Student: The target is a HEPN domain-containing protein from Rubrobacteraceae: MSEVYALLDKAARSFDASEMLLNSGDVDFAASRSYYGYFYVAGALLLHEGHSFSRHGQVIAQYGRIFAKTDRMERRFHRAFMQAFSIRTAADYSTSPGLEAETVGDWTREGRAFQEAALRYLAQTEVEDTAP

The starting minibinder is: MLSRRDRRLKRKFLRLFRERVAELGDEELSRVGTKLFDRAIDAIFERSDISEEELADRFDEYFKGVVIAARIIIEDGDEGLGEDLLDGLVAWVD

The two are predicted to dock like this:
Amino acid sequence: MSEVYALLDKAARSFDASEMLLNSGDVDFAASRSYYGYFYVAGALLLHEGHSFSRHGQVIAQYGRIFAKTDRMERRFHRAFMQAFSIRTAADYSTSPGLEAETVGDWTREGRAFQEAALRYLAQTEVEDTAP
Amino acid sequence: MLSRRDRRLKRKFLRLFRERVAELGDEELSRVGTKLFDRAIDAIFERSDISEEELADRFDEYFKGVVIAARIIIEDGDEGLGEDLLDGLVAWVD
């Protein structure tokens, strides 16, 4: 199994976990899982292009430059990825403003759309590479 | 090179950014964020003829995005990420 598709599988499992945590009322943990879903999708796309980064900032920045700036992926996904980072960071640093379950749910839904778009992107490049 | 109008708008919105980010109570975040917003607004004016009204309407979005980028830079310990993060942030305008 390719490492690219292994990362996409991790993304799917992360979004699944986020929904389970939301259903349990664990909104902060759900936000963390949803963020990692985005992180794994972006990481898979970067790896497909021959890039591998260990730090979160590198992944976010390079995804934006390579895929969002170029319109290879819709820009709304980069915006959602940045916002998911913010939600996770707020959960880590804030003692006051609660995360809304609806907000985290919306970002998880957008994250699944991001994954679906990444799968379509990868499928298109595979067809082009293998065309007679 | 910014026009006279764009330089005036930049000064206005930089001041607004500084005031608002200071409310977060984090001096390093204020420093990194303001530096990054300074660069971001130059890029926005270079790429678009954004009106003062549109810039005011979108200021909350830009503020949030720049603060997120600043936190990424601080967490990674790498101010060199600023150029790459700006590329992604400016794409939000288009």

Tutor: None of these binders has been made or tested, so all structures and binding effects are predictions.

Student: What do the binder swaps Ile68Thr, Leu85Phe and Asp87Asn do together? Ile68 packs against target Met82, Phe85 and Ser86, Leu85 against target Ala61, and Asp87 forms a salt bridge with target Lys69.

Tutor: The variant scores below the starting design, which we keep. It has no reliable pose. Lost hydrophobic surface, added bulk or the missing charge could each be responsible.

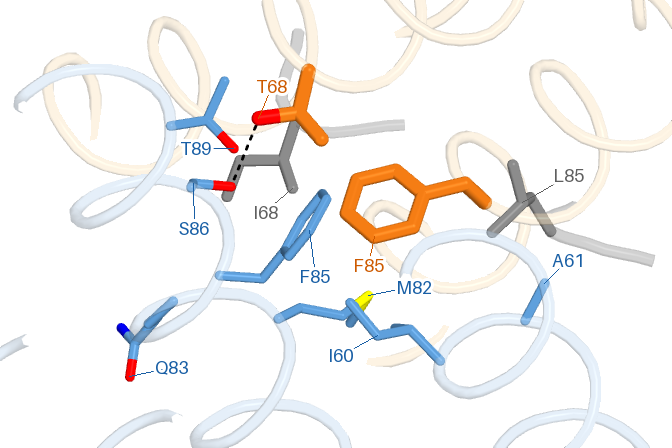
Ile68Thr and Leu85Phe near target Ala61, Met82 and Phe85, with old side chains gray, new ones orange and target residues blue. Throughout, dashed lines are the polar contacts of just the one model drawn; the text goes by what most predictions agree on, which may be fewer bonds.

Student: And Asp78Glu, at a binder loop position with no steady target contact?

Tutor: It is predicted to be tolerated, without gain, so we keep the start. Glu78 finds no lasting partner either. Binder Leu89 gains packing on target Met82, while binder Asp76 loses its hydrogen bond to target Gln58's backbone.

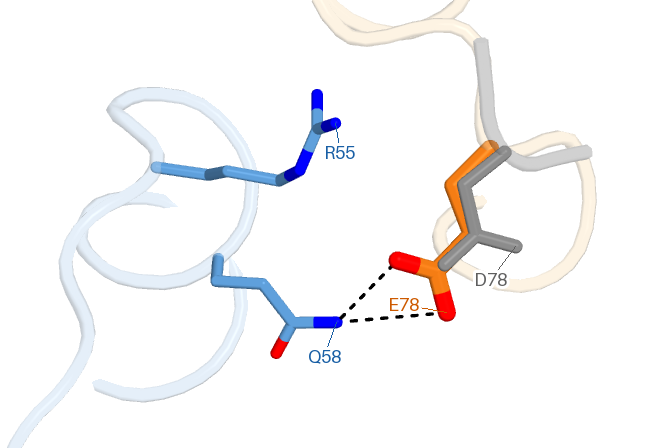
Asp78Glu with target Arg55 and Gln58.

Student: What about Leu85Tyr, replacing the helix residue that rests on target Ala61?

Tutor: The modelled interface deteriorates sharply, and the binding pose becomes uncertain. With phenylalanine also appearing in a poorer variant, this suggests too little room for an aromatic ring.

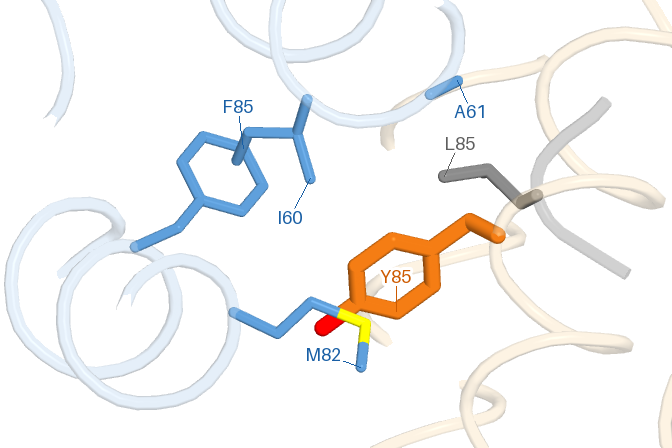
Leu85Tyr with target Ile60, Ala61, Met82 and Phe85.

Student: Suppose Asp78Glu comes with Leu89Met and Ala91Gly. Asp78 has no steady partner, Leu89 grazes target Met82, and Ala91's backbone hydrogen-bonds to target Arg75.

Tutor: That scores above the start and becomes the best design so far. Met89 packs against target Met82, while Glu78 only brushes target Gln58 and Gly91 target Arg75. Binder Asp76 again loses its Gln58 bond. Flexible methionine may fill the space better, though its contribution is not isolated.

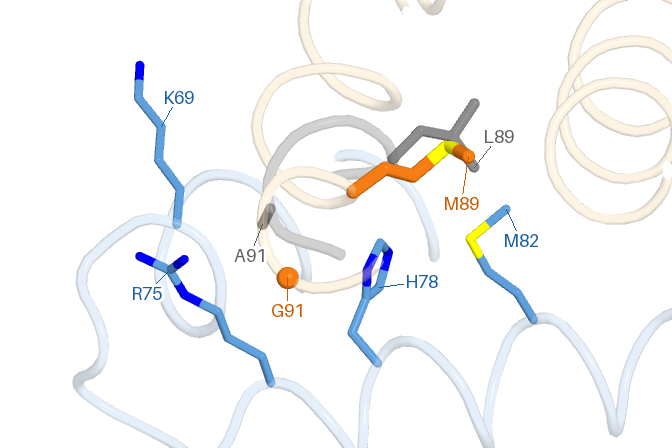
Ala91Gly and Leu89Met with target Lys69, Arg75, His78 and Met82.

Student: On that design, how do Glu61Ser, Leu81Ile and Gly91Ser fare? Glu61 pairs with target Arg79, Leu81 lies against target Gly57 and Gln58, and Gly91 skims target Arg75.

Tutor: They are inferior by the score and are dropped. Ser61 has no stable contact and Ile81 retains only Gly57. Those losses may outweigh Ser91's new packing against Arg75.

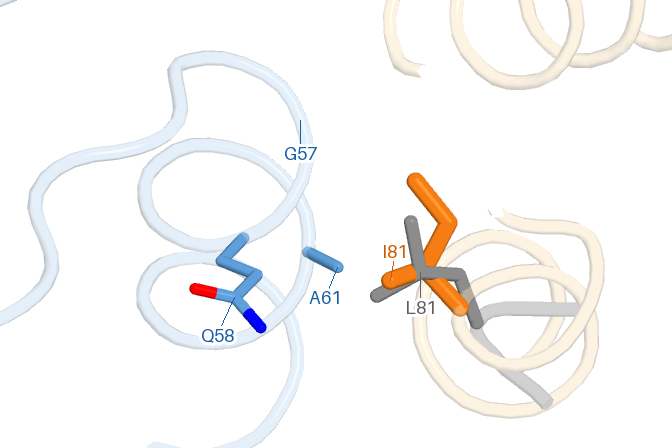
Leu81Ile with target Gly57, Gln58 and Ala61.

Student: What of Glu75Lys with Asp87Ser? Glu75 packs against target Phe85 and forms a salt bridge with target Arg88; Asp87 packs and pairs with target Lys69.

Tutor: The pair is expected to reduce affinity greatly. Lys75 hardly reaches Arg88, and Ser87 touches Lys69 without a salt bridge. Binder Asp76 also loses its backbone bond to target Arg55 and packing on target Gly57. Removing acids and adding a positive charge probably suits this basic surface poorly.

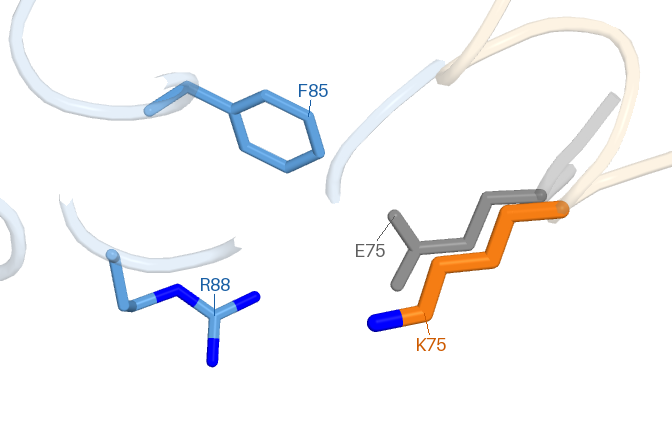
Glu75Lys with target Phe85 and Arg88.

Student: And Leu85Gln, at the position against target Ala61?

Tutor: It scores far above the best design so far and takes its place. Gln85 still packs against Ala61, but contacts shift around it. Binder Met89 gains target Gly57 and Ile60, and binder Arg47 meets target Arg75. The salt bridges of binder Glu61 and Glu75 disappear, as does binder Leu81's packing on Gly57. A slender, polar side chain may let the binder settle more snugly than leucine or a ring allows.

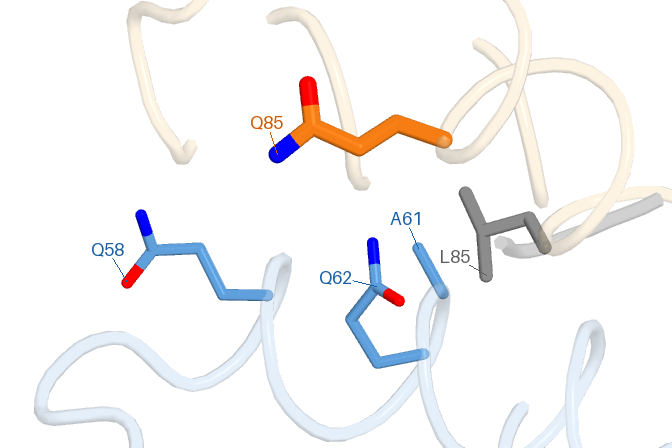
Leu85Gln with target Gln58, Ala61 and Gln62, the old binder laid onto the new pose.

Student: How about Ile72Val with Asp76Glu? Ile72 touches target Ile60, Met82 and Phe85. Asp76 packs and hydrogen-bonds with target Arg55 and Gly57, and forms a salt bridge with Arg55.

Tutor: The modelled interface deteriorates, so neither stays. Val72 reaches only Phe85. Glu76 keeps the hydrogen bonds and adds target His56 and Phe85, but loses the salt bridge. Binder Glu75 gains target Thr89, while binder Met89 leaves Gly57. Thinner hydrophobic packing or the lost charge pair could explain it.

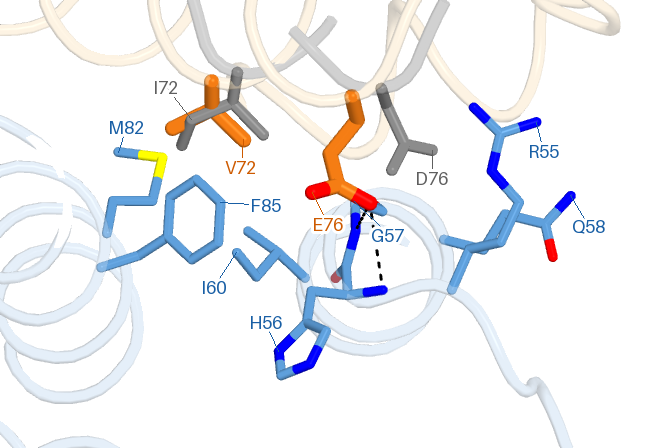
Asp76Glu and Ile72Val with target Arg55, His56, Gly57, Ile60, Met82 and Phe85.

Student: What happens with Glu78Asp and Trp92His? Glu78 now pairs with target Arg55. Trp92 packs against target His78, Arg79 and Met82, with backbone hydrogen bonds to His78 and Arg79.

Tutor: This variant is predicted to be very damaging. The shorter Asp78 loses Arg55, while His92 keeps tryptophan's partners. The missing salt bridge may matter, and so may histidine's smaller, more polar ring.

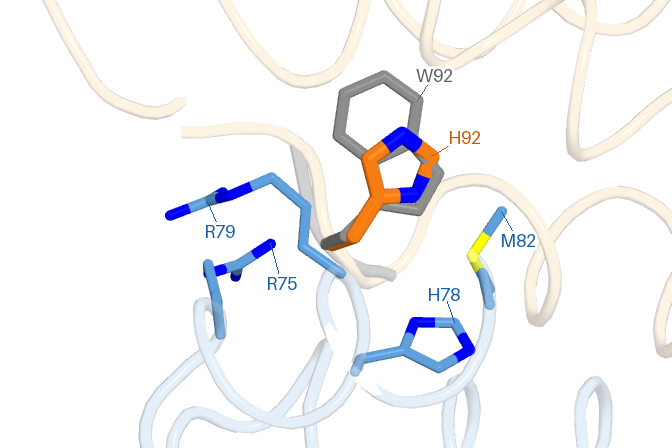
Trp92His with target Arg75, His78, Arg79 and Met82.

Student: And Ile68Glu, where the isoleucine rests on target Met82?

Tutor: It scores about level with the best design so far and is not adopted. Glu68 forms a salt bridge with target Arg79, but binder Asp94 and Trp92 lose their bonds to that arginine, and binder Met89 leaves target Gly57. Gains and losses seem to cancel.

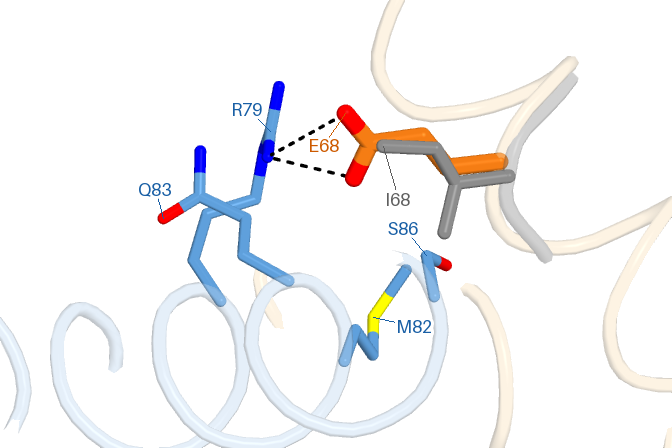
Ile68Glu with target Arg79, Met82, Gln83 and Ser86.

Student: Consider Asp76Ser, Gly91Ala and Trp92Phe. Asp76 holds target Arg55 and Gly57, Gly91's backbone bonds to target Arg75, and Trp92 lies against target His78, Arg79 and Met82.

Tutor: The result is far inferior by the score. Ser76 keeps only a hydrogen bond to Gly57's backbone, and Phe92 loses His78. Ala91 retains Arg75 and adds target Lys69. Binder Glu75 and Met89 also lose packing. Weakening both the acidic and aromatic anchors is a plausible cause.

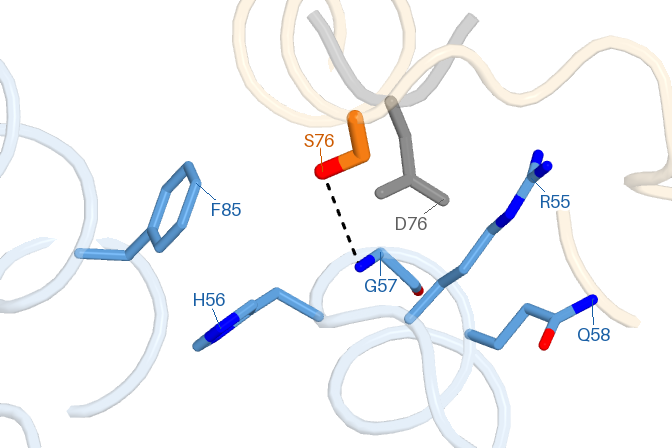
Asp76Ser with target Arg55, His56, Gly57, Gln58 and Phe85.

Student: What does Asp94Ala do? This terminal binder residue forms a salt bridge with target Arg79.

Tutor: It is expected to reduce affinity. Ala94 merely grazes target Arg75, suggesting that the charge pair is useful when nothing replaces it.

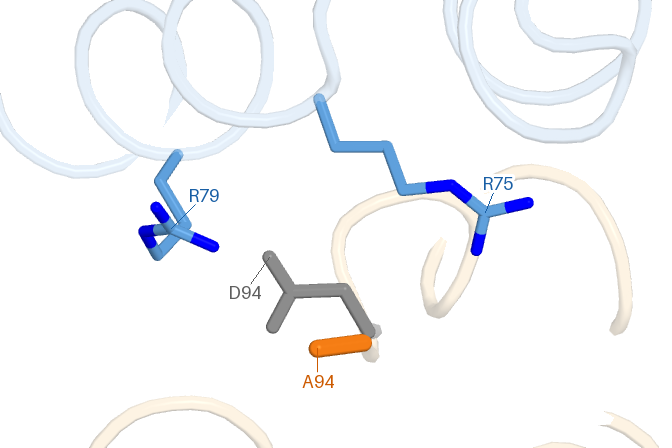
Asp94Ala with target Arg75 and Arg79.

Student: And Asp84Phe, where the aspartate lies against target Arg65?

Tutor: That scores far below the best design so far, with no dependable pose. A bulky, neutral ring probably fits poorly where a small acid complements the arginine.

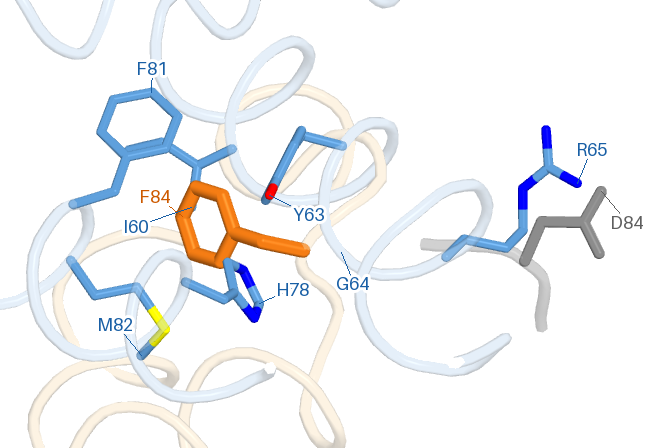
Asp84Phe with target Ile60, Tyr63, Gly64, Arg65 and Phe81, the variant laid onto the earlier design's pose.

Student: What about Glu78Phe, Gln85Met and Trp92Met? The old residues touch target Arg55, Ala61 and the His78, Arg79 and Met82 patch, respectively.

Tutor: The modelled interface deteriorates severely, and the binder cannot be placed with confidence. A charge, a polar amide and a large ring vanish together, so the blame cannot be assigned.

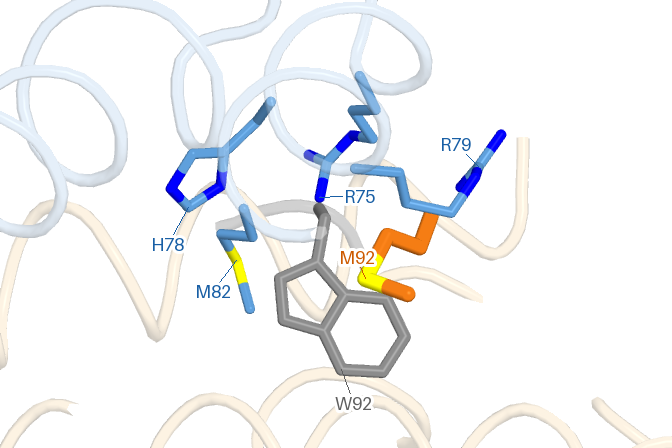
Trp92Met with target Arg75, His78, Arg79 and Met82, the variant laid onto the earlier design's pose.

Student: How do Gly65Met and Glu79Ala fare? Gly65, in a binder helix, scarcely touches target Met82, and Glu79, in a loop, has no steady partner.

Tutor: They are predicted to be advantageous, giving a new best design so far. Met65 packs against target Arg79, Met82 and Gln83, and binder Asp94 gains packing on target Arg75. Ala79 has no lasting contact. Methionine likely fills space that glycine leaves empty, though neither swap is seen alone.

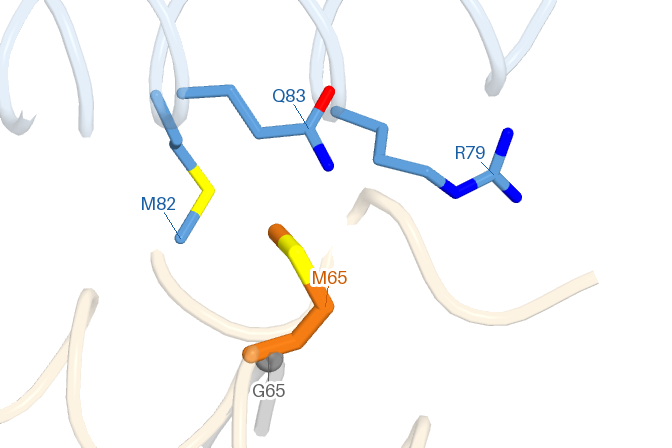
Gly65Met with target Arg79, Met82 and Gln83.

Student: And Arg47Gln, Ile68Tyr and Gly91Trp? Arg47 pairs with target Asp71 and lies against the like-charged target Arg75. Ile68 touches target Met82 and Ser86, and Gly91's backbone bonds to Arg75.

Tutor: These are expected to reduce affinity greatly. Gln47 loses Asp71, Tyr68 leaves Met82 for target Gln83 and Ser86, and Trp91 has no steady contact. Binder Asp84 loses a salt bridge to target Arg65, and binder Met89 and Trp92 lose contacts too. The large rings may displace the binder, and the lost charge pair may add to the cost.

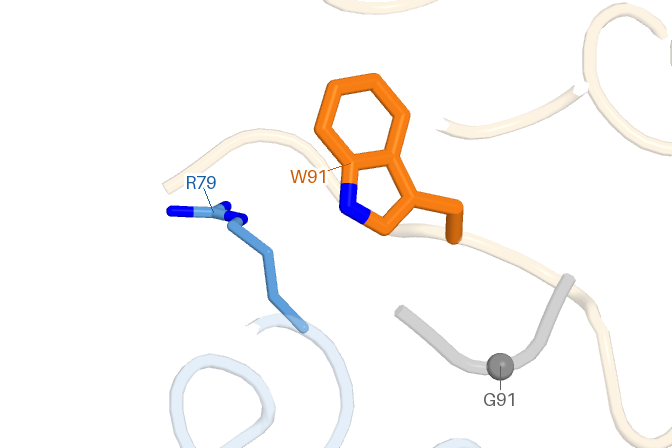
Gly91Trp with target Arg79, the old binder laid onto the new pose.

Student: Which design is best overall?

Tutor: The one carrying Gly65Met, Asp78Glu, Glu79Ala, Leu85Gln, Leu89Met and Ala91Gly. It scores far above the start, with a confidently predicted interface: MLSRRDRRLKRKFLRLFRERVAELGDEELSRVGTKLFDRAIDAIFERSDISEEELADRFDEYFKMVVIAARIIIEDGEAGLGEDQLDGMVGWVD

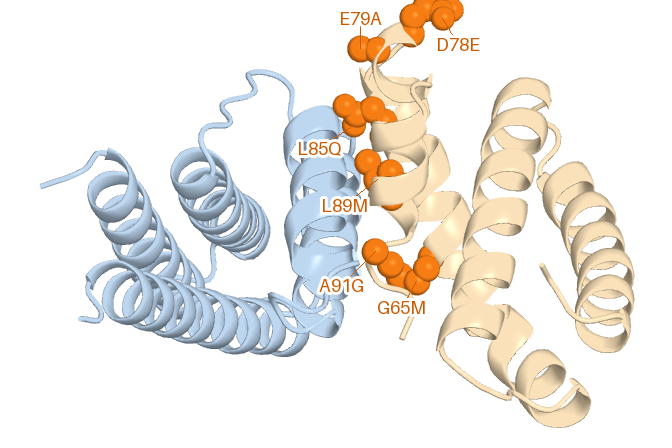
The final complex, target pale blue and binder pale orange, with side chains that differ from the start as orange spheres.

Student: So what does this target want from a binder?

Tutor: The predictions favor hydrophobic packing bordered by charge pairs. Binder Met65, Ile68 and Trp92 surround target Met82, while binder Ile72 and Met89 cover target Ile60, with Ile72 also reaching target Phe85. Glutamine at binder position 85, against target Ala61, is the clearest single gain.

They also favor acids at binder positions 76, 84 and 94, facing target Arg55, Arg65 and Arg79, and binder Arg47 opposite target Asp71. The backbone of binder residues 91 to 93 hydrogen-bonds to target Arg75, His78 and Arg79.

They disfavor aromatic rings at binder positions 84 and 85, and removing the acid at 94. Shrinking binder Ile72 or Trp92, replacing Asp76 and placing a large ring at 91 also look unfavorable, though that evidence comes only from combined swaps.